Nanobody replacements against Burkholderia 2-oxoglutarate dehydrogenase

A helix-borne tryptophan is the landmark of this site on 2-oxoglutarate dehydrogenase from Burkholderia, a citric acid cycle enzyme. The binder is a 121-residue nanobody. All structures and binding changes described here come from computation, and none has been observed in an experiment.

Target sequence, possibly a single domain of the enzyme: MQVQDLTGASLDDWVAVAEGHDAPRADASGCTSIRSAGGAPAPFAPSTSWTDGGPIVERLPFAAFERDGGHGAWRAVLHRAVPAAGERCTFNQSGSTLLIAAMRTLVASTFGDDVPDLDMARPR

Starting nanobody: QVQLVESGGGLVQPGGSLRLSCAASGITSDYYLMGWYRQAPGKQRELVARSAWNGIINYADSVKGRFTISRDNDKSTVYLQMNSLKPEDTAVYYCNIIWVDDSTGELYSSWGQGTQVTVSS

Modelled complex:
Amino acid sequence: MQVQDLTGASLDDWVAVAEGHDAPRADASGCTSIRSAGGAPAPFAPSTSWTDGGPIVERLPFAAFERDGGHGAWRAVLHRAVPAAGERCTFNQSGSTLLIAAMRTLVASTFGDDVPDLDMARPR
Amino acid sequence: QVQLVESGGGLVQPGGSLRLSCAASGITSDYYLMGWYRQAPGKQRELVARSAWNGIINYADSVKGRFTISRDNDKSTVYLQMNSLKPEDTAVYYCNIIWVDDSTGELYSSWGQGTQVTVSS
């Protein structure tokens, strides 16, 4: 699946992995759930909740958040060192909200433009 | 299930080197991340280095230029070469693997038992 197409729980799951959380689980509503130190599962919705997403956005070296003129889309721009390139690389993704754009950009900077499908049926 | 076998920890003087090894068994997918986290007493576990299936490597800023992760996909093994070790690097180092199960499409993770690295003068 293209990172640019991630949304909802699938996006939040990959953000949890990018942030170093243990493998996230869907709760009864299909929303992402993570376990913190202490073991209790907690909701984790960084692509839709500023409580979860805001600290991530503040911590990471995002260079820009750009509003696409009149179309309602956001673009997030992140500079990150990539050892294979020996240089800082620029990552950018778009989304209908700032948080979606930012979380997609984090995921792309961690895993590249493609990730395995999380709800892909088993191959037969 | 996926199992991890870690080795290579120990006691070393400042400026010394250690090489950690972690071998995974039971992996059925090519889409897995392997890496190293560390936890000092009273602190949260932090990422040290992680290698993704697409060749992207992430390092913590505190270890860049000193630590090198490498990956042997044929053996499902990652290595962490730790050079120029400092007392601040003292921690339990945990190997981690995250993968997508082909039959369920779900994310799973496994952690090693940890290996102590102690850097003291």

Numbering runs sequentially along each chain rather than following an antibody scheme. The target's Trp14 and Val17 share a helix, Thr110 and Phe111 belong to another, and loops supply Gly20 to Pro24 and Asp114 to Asp119. The nanobody meets this surface with all three CDRs and some framework. Each variant makes one replacement in the working design, the best nanobody so far, and is compared with it.

E106F, in CDR3, leaves predicted binding essentially unchanged. The glutamate has no lasting contact with the target, and the phenylalanine only grazes the target's Arg25 and Ala121. The ring probably buries too little surface to matter, and Glu106 stays.

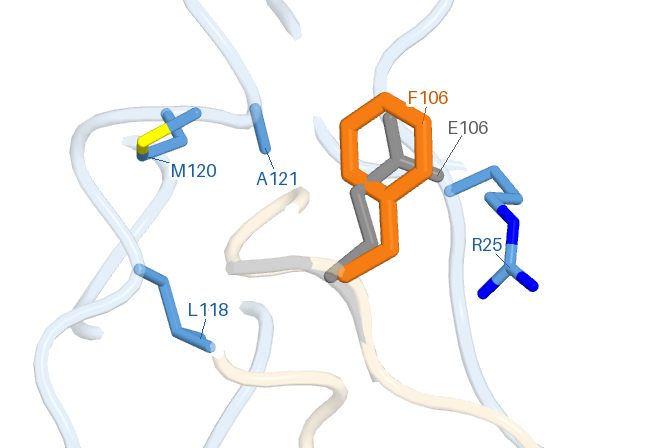
E106F beside Arg25, Leu118 and Ala121, with the old side chain gray, the new one orange and target residues blue. These views use one predicted model apiece and draw its polar contacts as dashes; the discussion ignores those that don't recur across predictions.

L107I is predicted to be tolerated, without a gain. Leu107 of CDR3 rests against a hydrophobic patch formed by the target's Trp14, Val17, Pro24 and Leu118. Isoleucine keeps these partners, adds Ala23 and makes a backbone hydrogen bond to Arg25. The two equally sized nonpolar side chains appear to fill the space about as well, and leucine is retained.

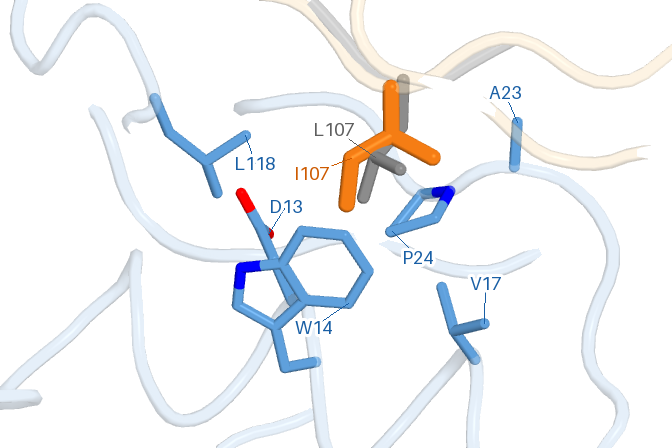
L107I with the target's Trp14, Val17, Pro24 and Leu118.

L107E underperforms badly in silico. The nanobody can no longer be placed reliably on the target, so there are no new contacts to examine. A likely cause is the cost of stripping water from a carboxylate to put it against the nonpolar patch that leucine covers. The replacement is dropped.

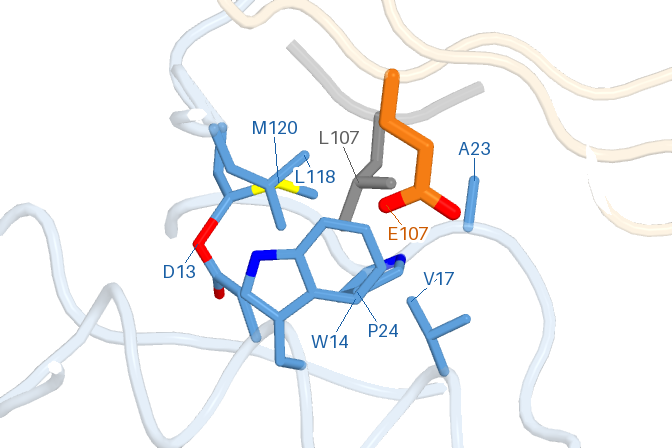
L107E with the target's Asp13, Trp14, Val17 and Leu118.

With Y59L in CDR2, the nanobody is predicted to bind about as well as before. Tyr59 lies against the target's Pro83, whereas leucine finds no consistent partner. Aromatic rings often pair well with proline, but this pairing seems to contribute little. The working design is unchanged.

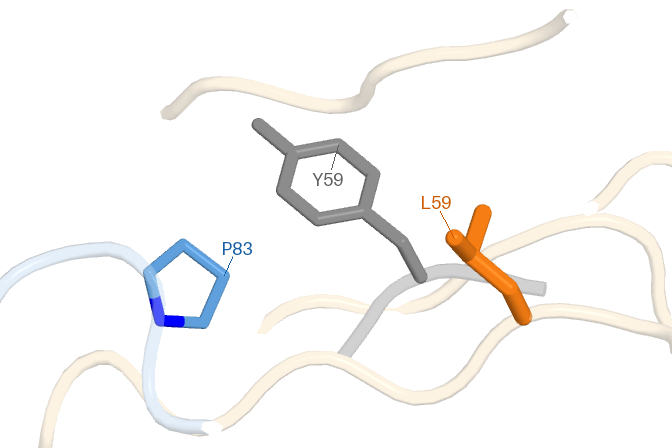
Y59L and the target's Pro83.

Y59D also comes out level by the score. Aspartate likewise gives up the contact with the target's Pro83 and forms no steady substitute. Since both a nonpolar and a charged replacement are accepted, position 59 probably lies at the solvent-exposed rim. Tyrosine remains.

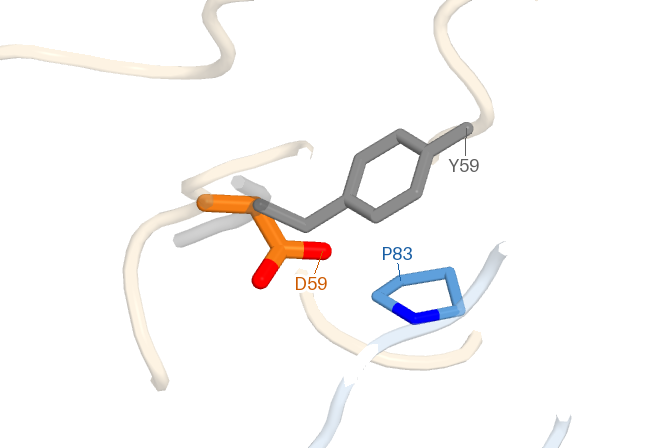
Y59D and the target's Pro83.

R50D is predicted to be severely damaging and is discarded. Arg50 of CDR2 hydrogen bonds to the backbone of the target's Val17, and with aspartate no dependable arrangement of the complex emerges. Carbonyls near the end of a helix welcome a positively charged donor. A short, negative side chain presumably can neither reach nor satisfy this one.

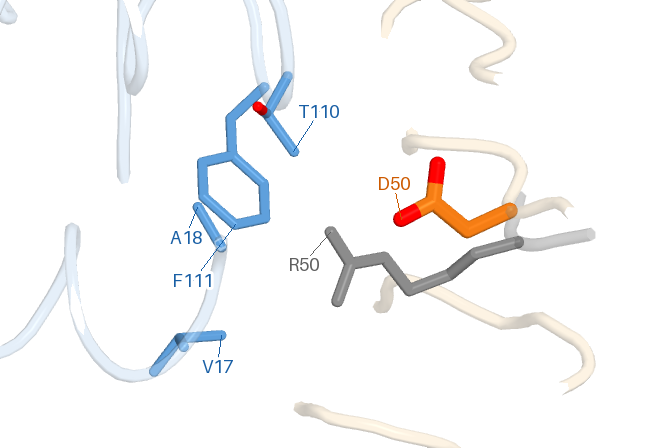
R50D with the target's Val17, Ala18, Thr110 and Phe111.

For L107V, predicted binding is far weaker. Leucine's hold on the target's Trp14, Val17, Pro24 and Leu118 gives way to an uncertain placement of the whole nanobody. Valine is nonpolar and branches like the tolerated isoleucine, but has one carbon fewer, which suggests that the patch needs sufficient bulk as well as hydrophobicity. Leu107 is kept.

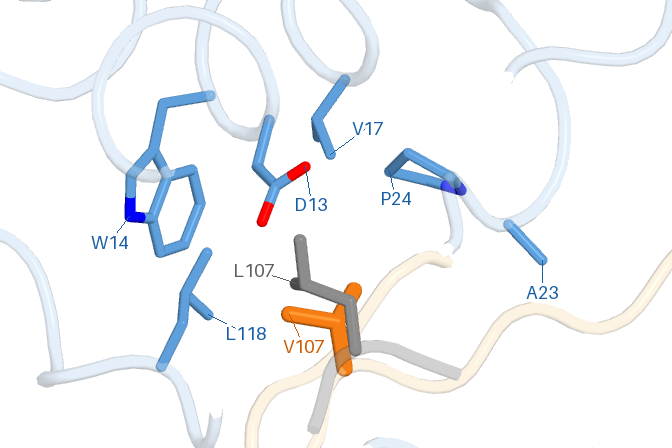
L107V with the target's Trp14, Val17, Pro24 and Leu118.

G105Y outperforms the working design in silico. Gly105 in CDR3 only skims the target's Asp117, Leu118 and Asp119. Tyrosine settles against Leu118 and Asp119, and its backbone hydrogen bonds to that of Asp119. The gain plausibly comes from covering loop surface that glycine leaves open, helped by the main-chain pairing. Tyr105 is carried forward.

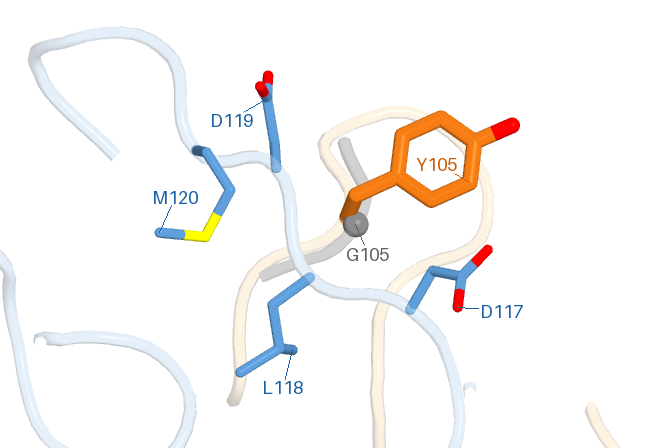
G105Y with the target's Asp117, Leu118 and Asp119.

N58Q, in CDR2, is predicted to be advantageous. Asparagine has only faint contact with the target's Arg80, Ser109 and Thr110, while glutamine hydrogen bonds to the backbone of Ala18. The extra methylene apparently brings the amide within reach. Elsewhere, the nanobody's Leu33 comes to rest on the target's Val17. Gln58 joins the working design.

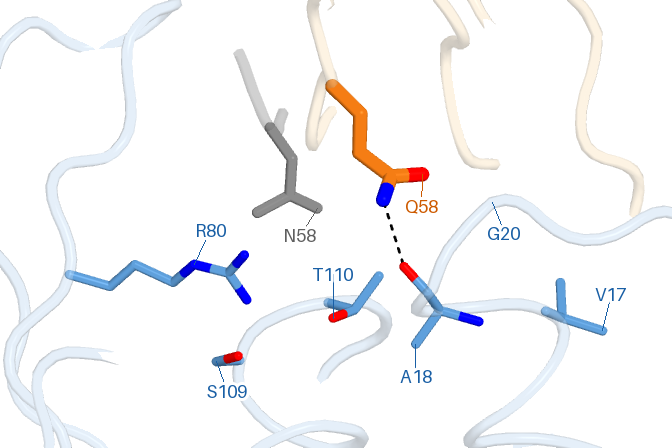
N58Q with the target's Ala18, Arg80, Ser109 and Thr110.

S109Q is inferior by the score. The nanobody's Ser109, in CDR3, hydrogen bonds to the target's Asp22. Glutamine instead leans on Asp22 and Ala23 and bonds to the Ala23 backbone. Meanwhile the nanobody's framework Trp111 loses its hydrogen bond and packing with Asp22, and Leu33 parts from Val17. The longer side chain may disrupt the polar grip on Asp22, and serine stays.

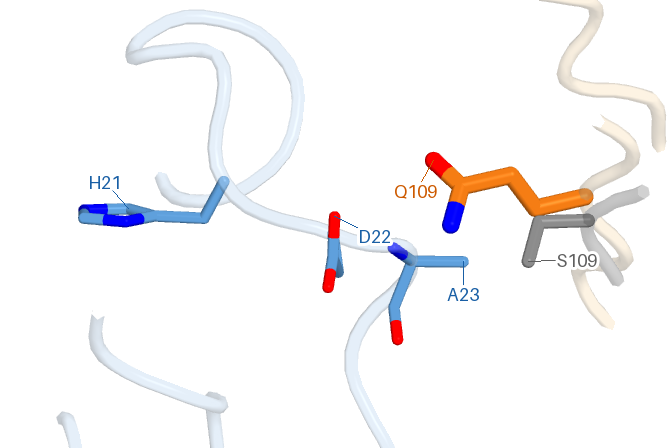
S109Q with the target's His21, Asp22 and Ala23.

I57A makes no appreciable difference to predicted binding. In the working design, Ile57 of CDR2 only brushes the target's Pro83, as does alanine, so the larger side chain seems dispensable. The nanobody's Glu106 gains a salt bridge to the target's Arg25 and Leu33 loses Val17, with no net effect. Isoleucine is retained.

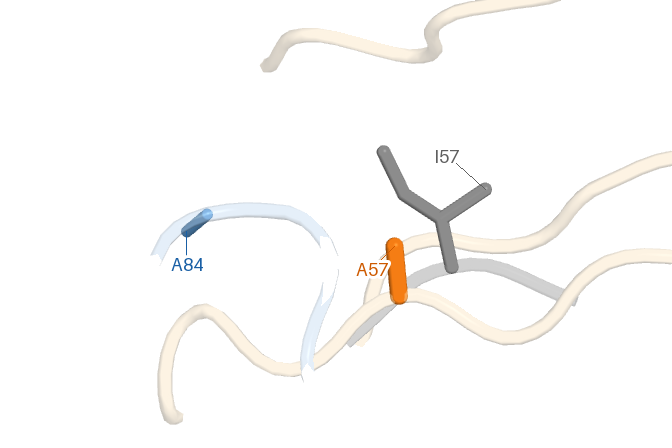
I57A and the target's Ala84.

The A52W variant is predicted to bind much worse. Ala52 of CDR2 sits against the target's Phe111. Tryptophan touches both Thr110 and Phe111, but Leu33 of CDR1 loses the target's Val17 and Phe111. The indole is probably too large for this space and wedges the surfaces apart, so alanine remains.

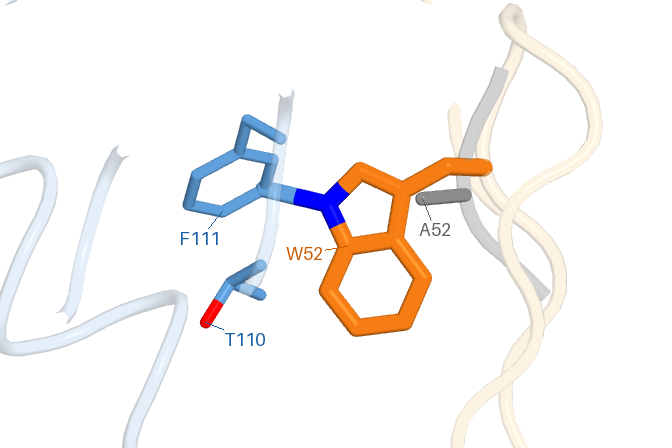
A52W with the target's Thr110 and Phe111.

T104A, in CDR3, is neutral in silico and is not adopted. Threonine and alanine alike have only glancing contact with the target's Asp119 and Arg122. The contact between the nanobody's Leu33 and the target's Val17 lapses here too, which suggests that it can come and go at little cost.

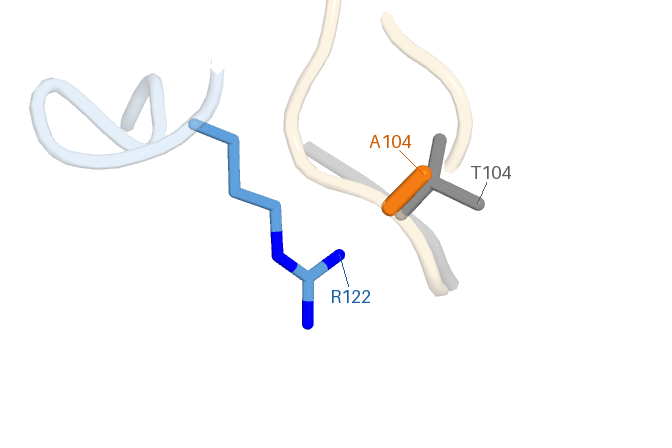
T104A and the target's Arg122.

Predicted binding is stronger with Y108S, which enters the working design. Both side chains at this CDR3 position make only slight contact with the target's Ala23, so their own contacts do not explain the result. The neighboring Leu107 now also reaches the target's Asp13, and removing the ring may let the loop seat differently.

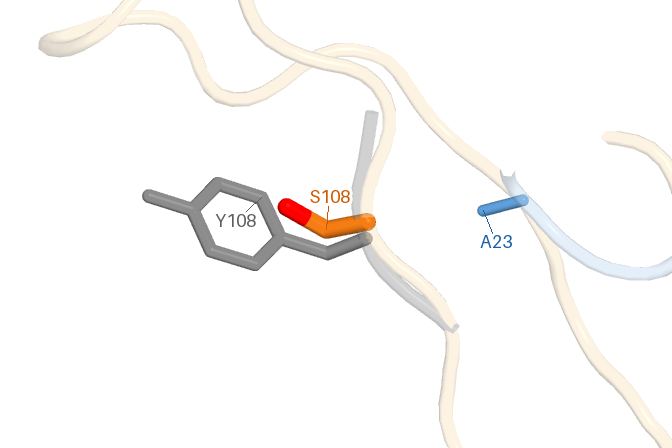
Y108S and the target's Ala23.

I56F is superior by the score and is kept. Ile56 of CDR2 contacts the target's Thr110, while phenylalanine spans both Thr110 and Arg80 on a nearby strand. A flat ring suits an arginine neighbor, through either nonpolar packing or a cation–π interaction, which may account for the gain. The nanobody's Arg50 also closes against the target's Gly20.

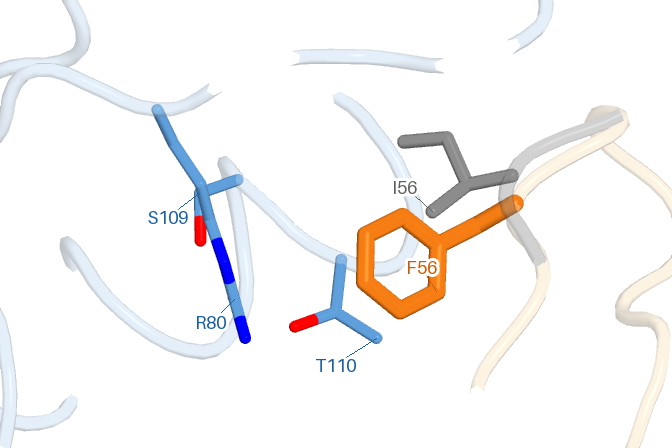
I56F with the target's Arg80, Ser109 and Thr110.

The best design overall combines I56F, N58Q, G105Y and Y108S. It is predicted to bind far better than the starting nanobody, and its interface is modelled with confidence.

Final nanobody: QVQLVESGGGLVQPGGSLRLSCAASGITSDYYLMGWYRQAPGKQRELVARSAWNGFIQYADSVKGRFTISRDNDKSTVYLQMNSLKPEDTAVYYCNIIWVDDSTYELSSSWGQGTQVTVSS

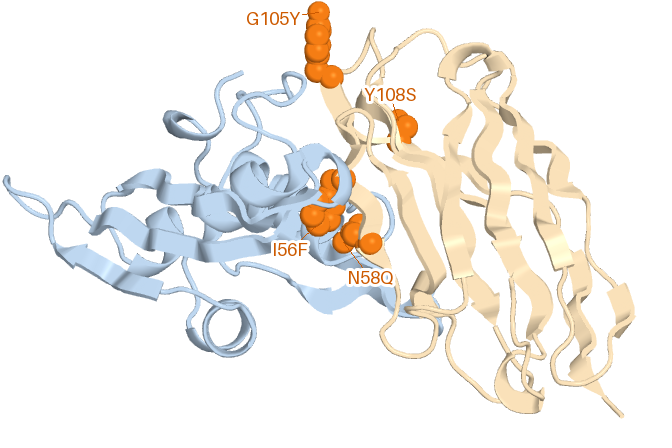
The whole final complex, with the target pale blue, the nanobody pale orange and side chains that differ from the start as orange spheres.

The predictions favor a binder that covers the target's nonpolar surface with closely fitting side chains. Position 107 calls for leucine or isoleucine against Trp14, Val17, Pro24 and Leu118. The target's Phe111 is best met by a small residue at 52, alongside the nanobody's Leu33, Trp53 and Asn54, which are not varied here. Aromatic rings are favored at 105, against the target's Leu118 and Asp119, and at 56, against its Arg80 and Thr110.

The preferred polar contacts depend on reach. Arginine at 50 and glutamine at 58 bond to the target's backbone at Val17 and Ala18, while a short serine at 109 shares the target's Asp22 with the nanobody's Trp111. Serine is also preferred to tyrosine at 108, for reasons that remain unclear. Positions 57, 59, 104 and 106 appear indifferent to the replacements tried. The choices to avoid, according to the predictions, are an acidic residue at 50 or 107, an undersized side chain at 107, and added bulk at 52 or 109, where new local contacts come at the expense of existing ones.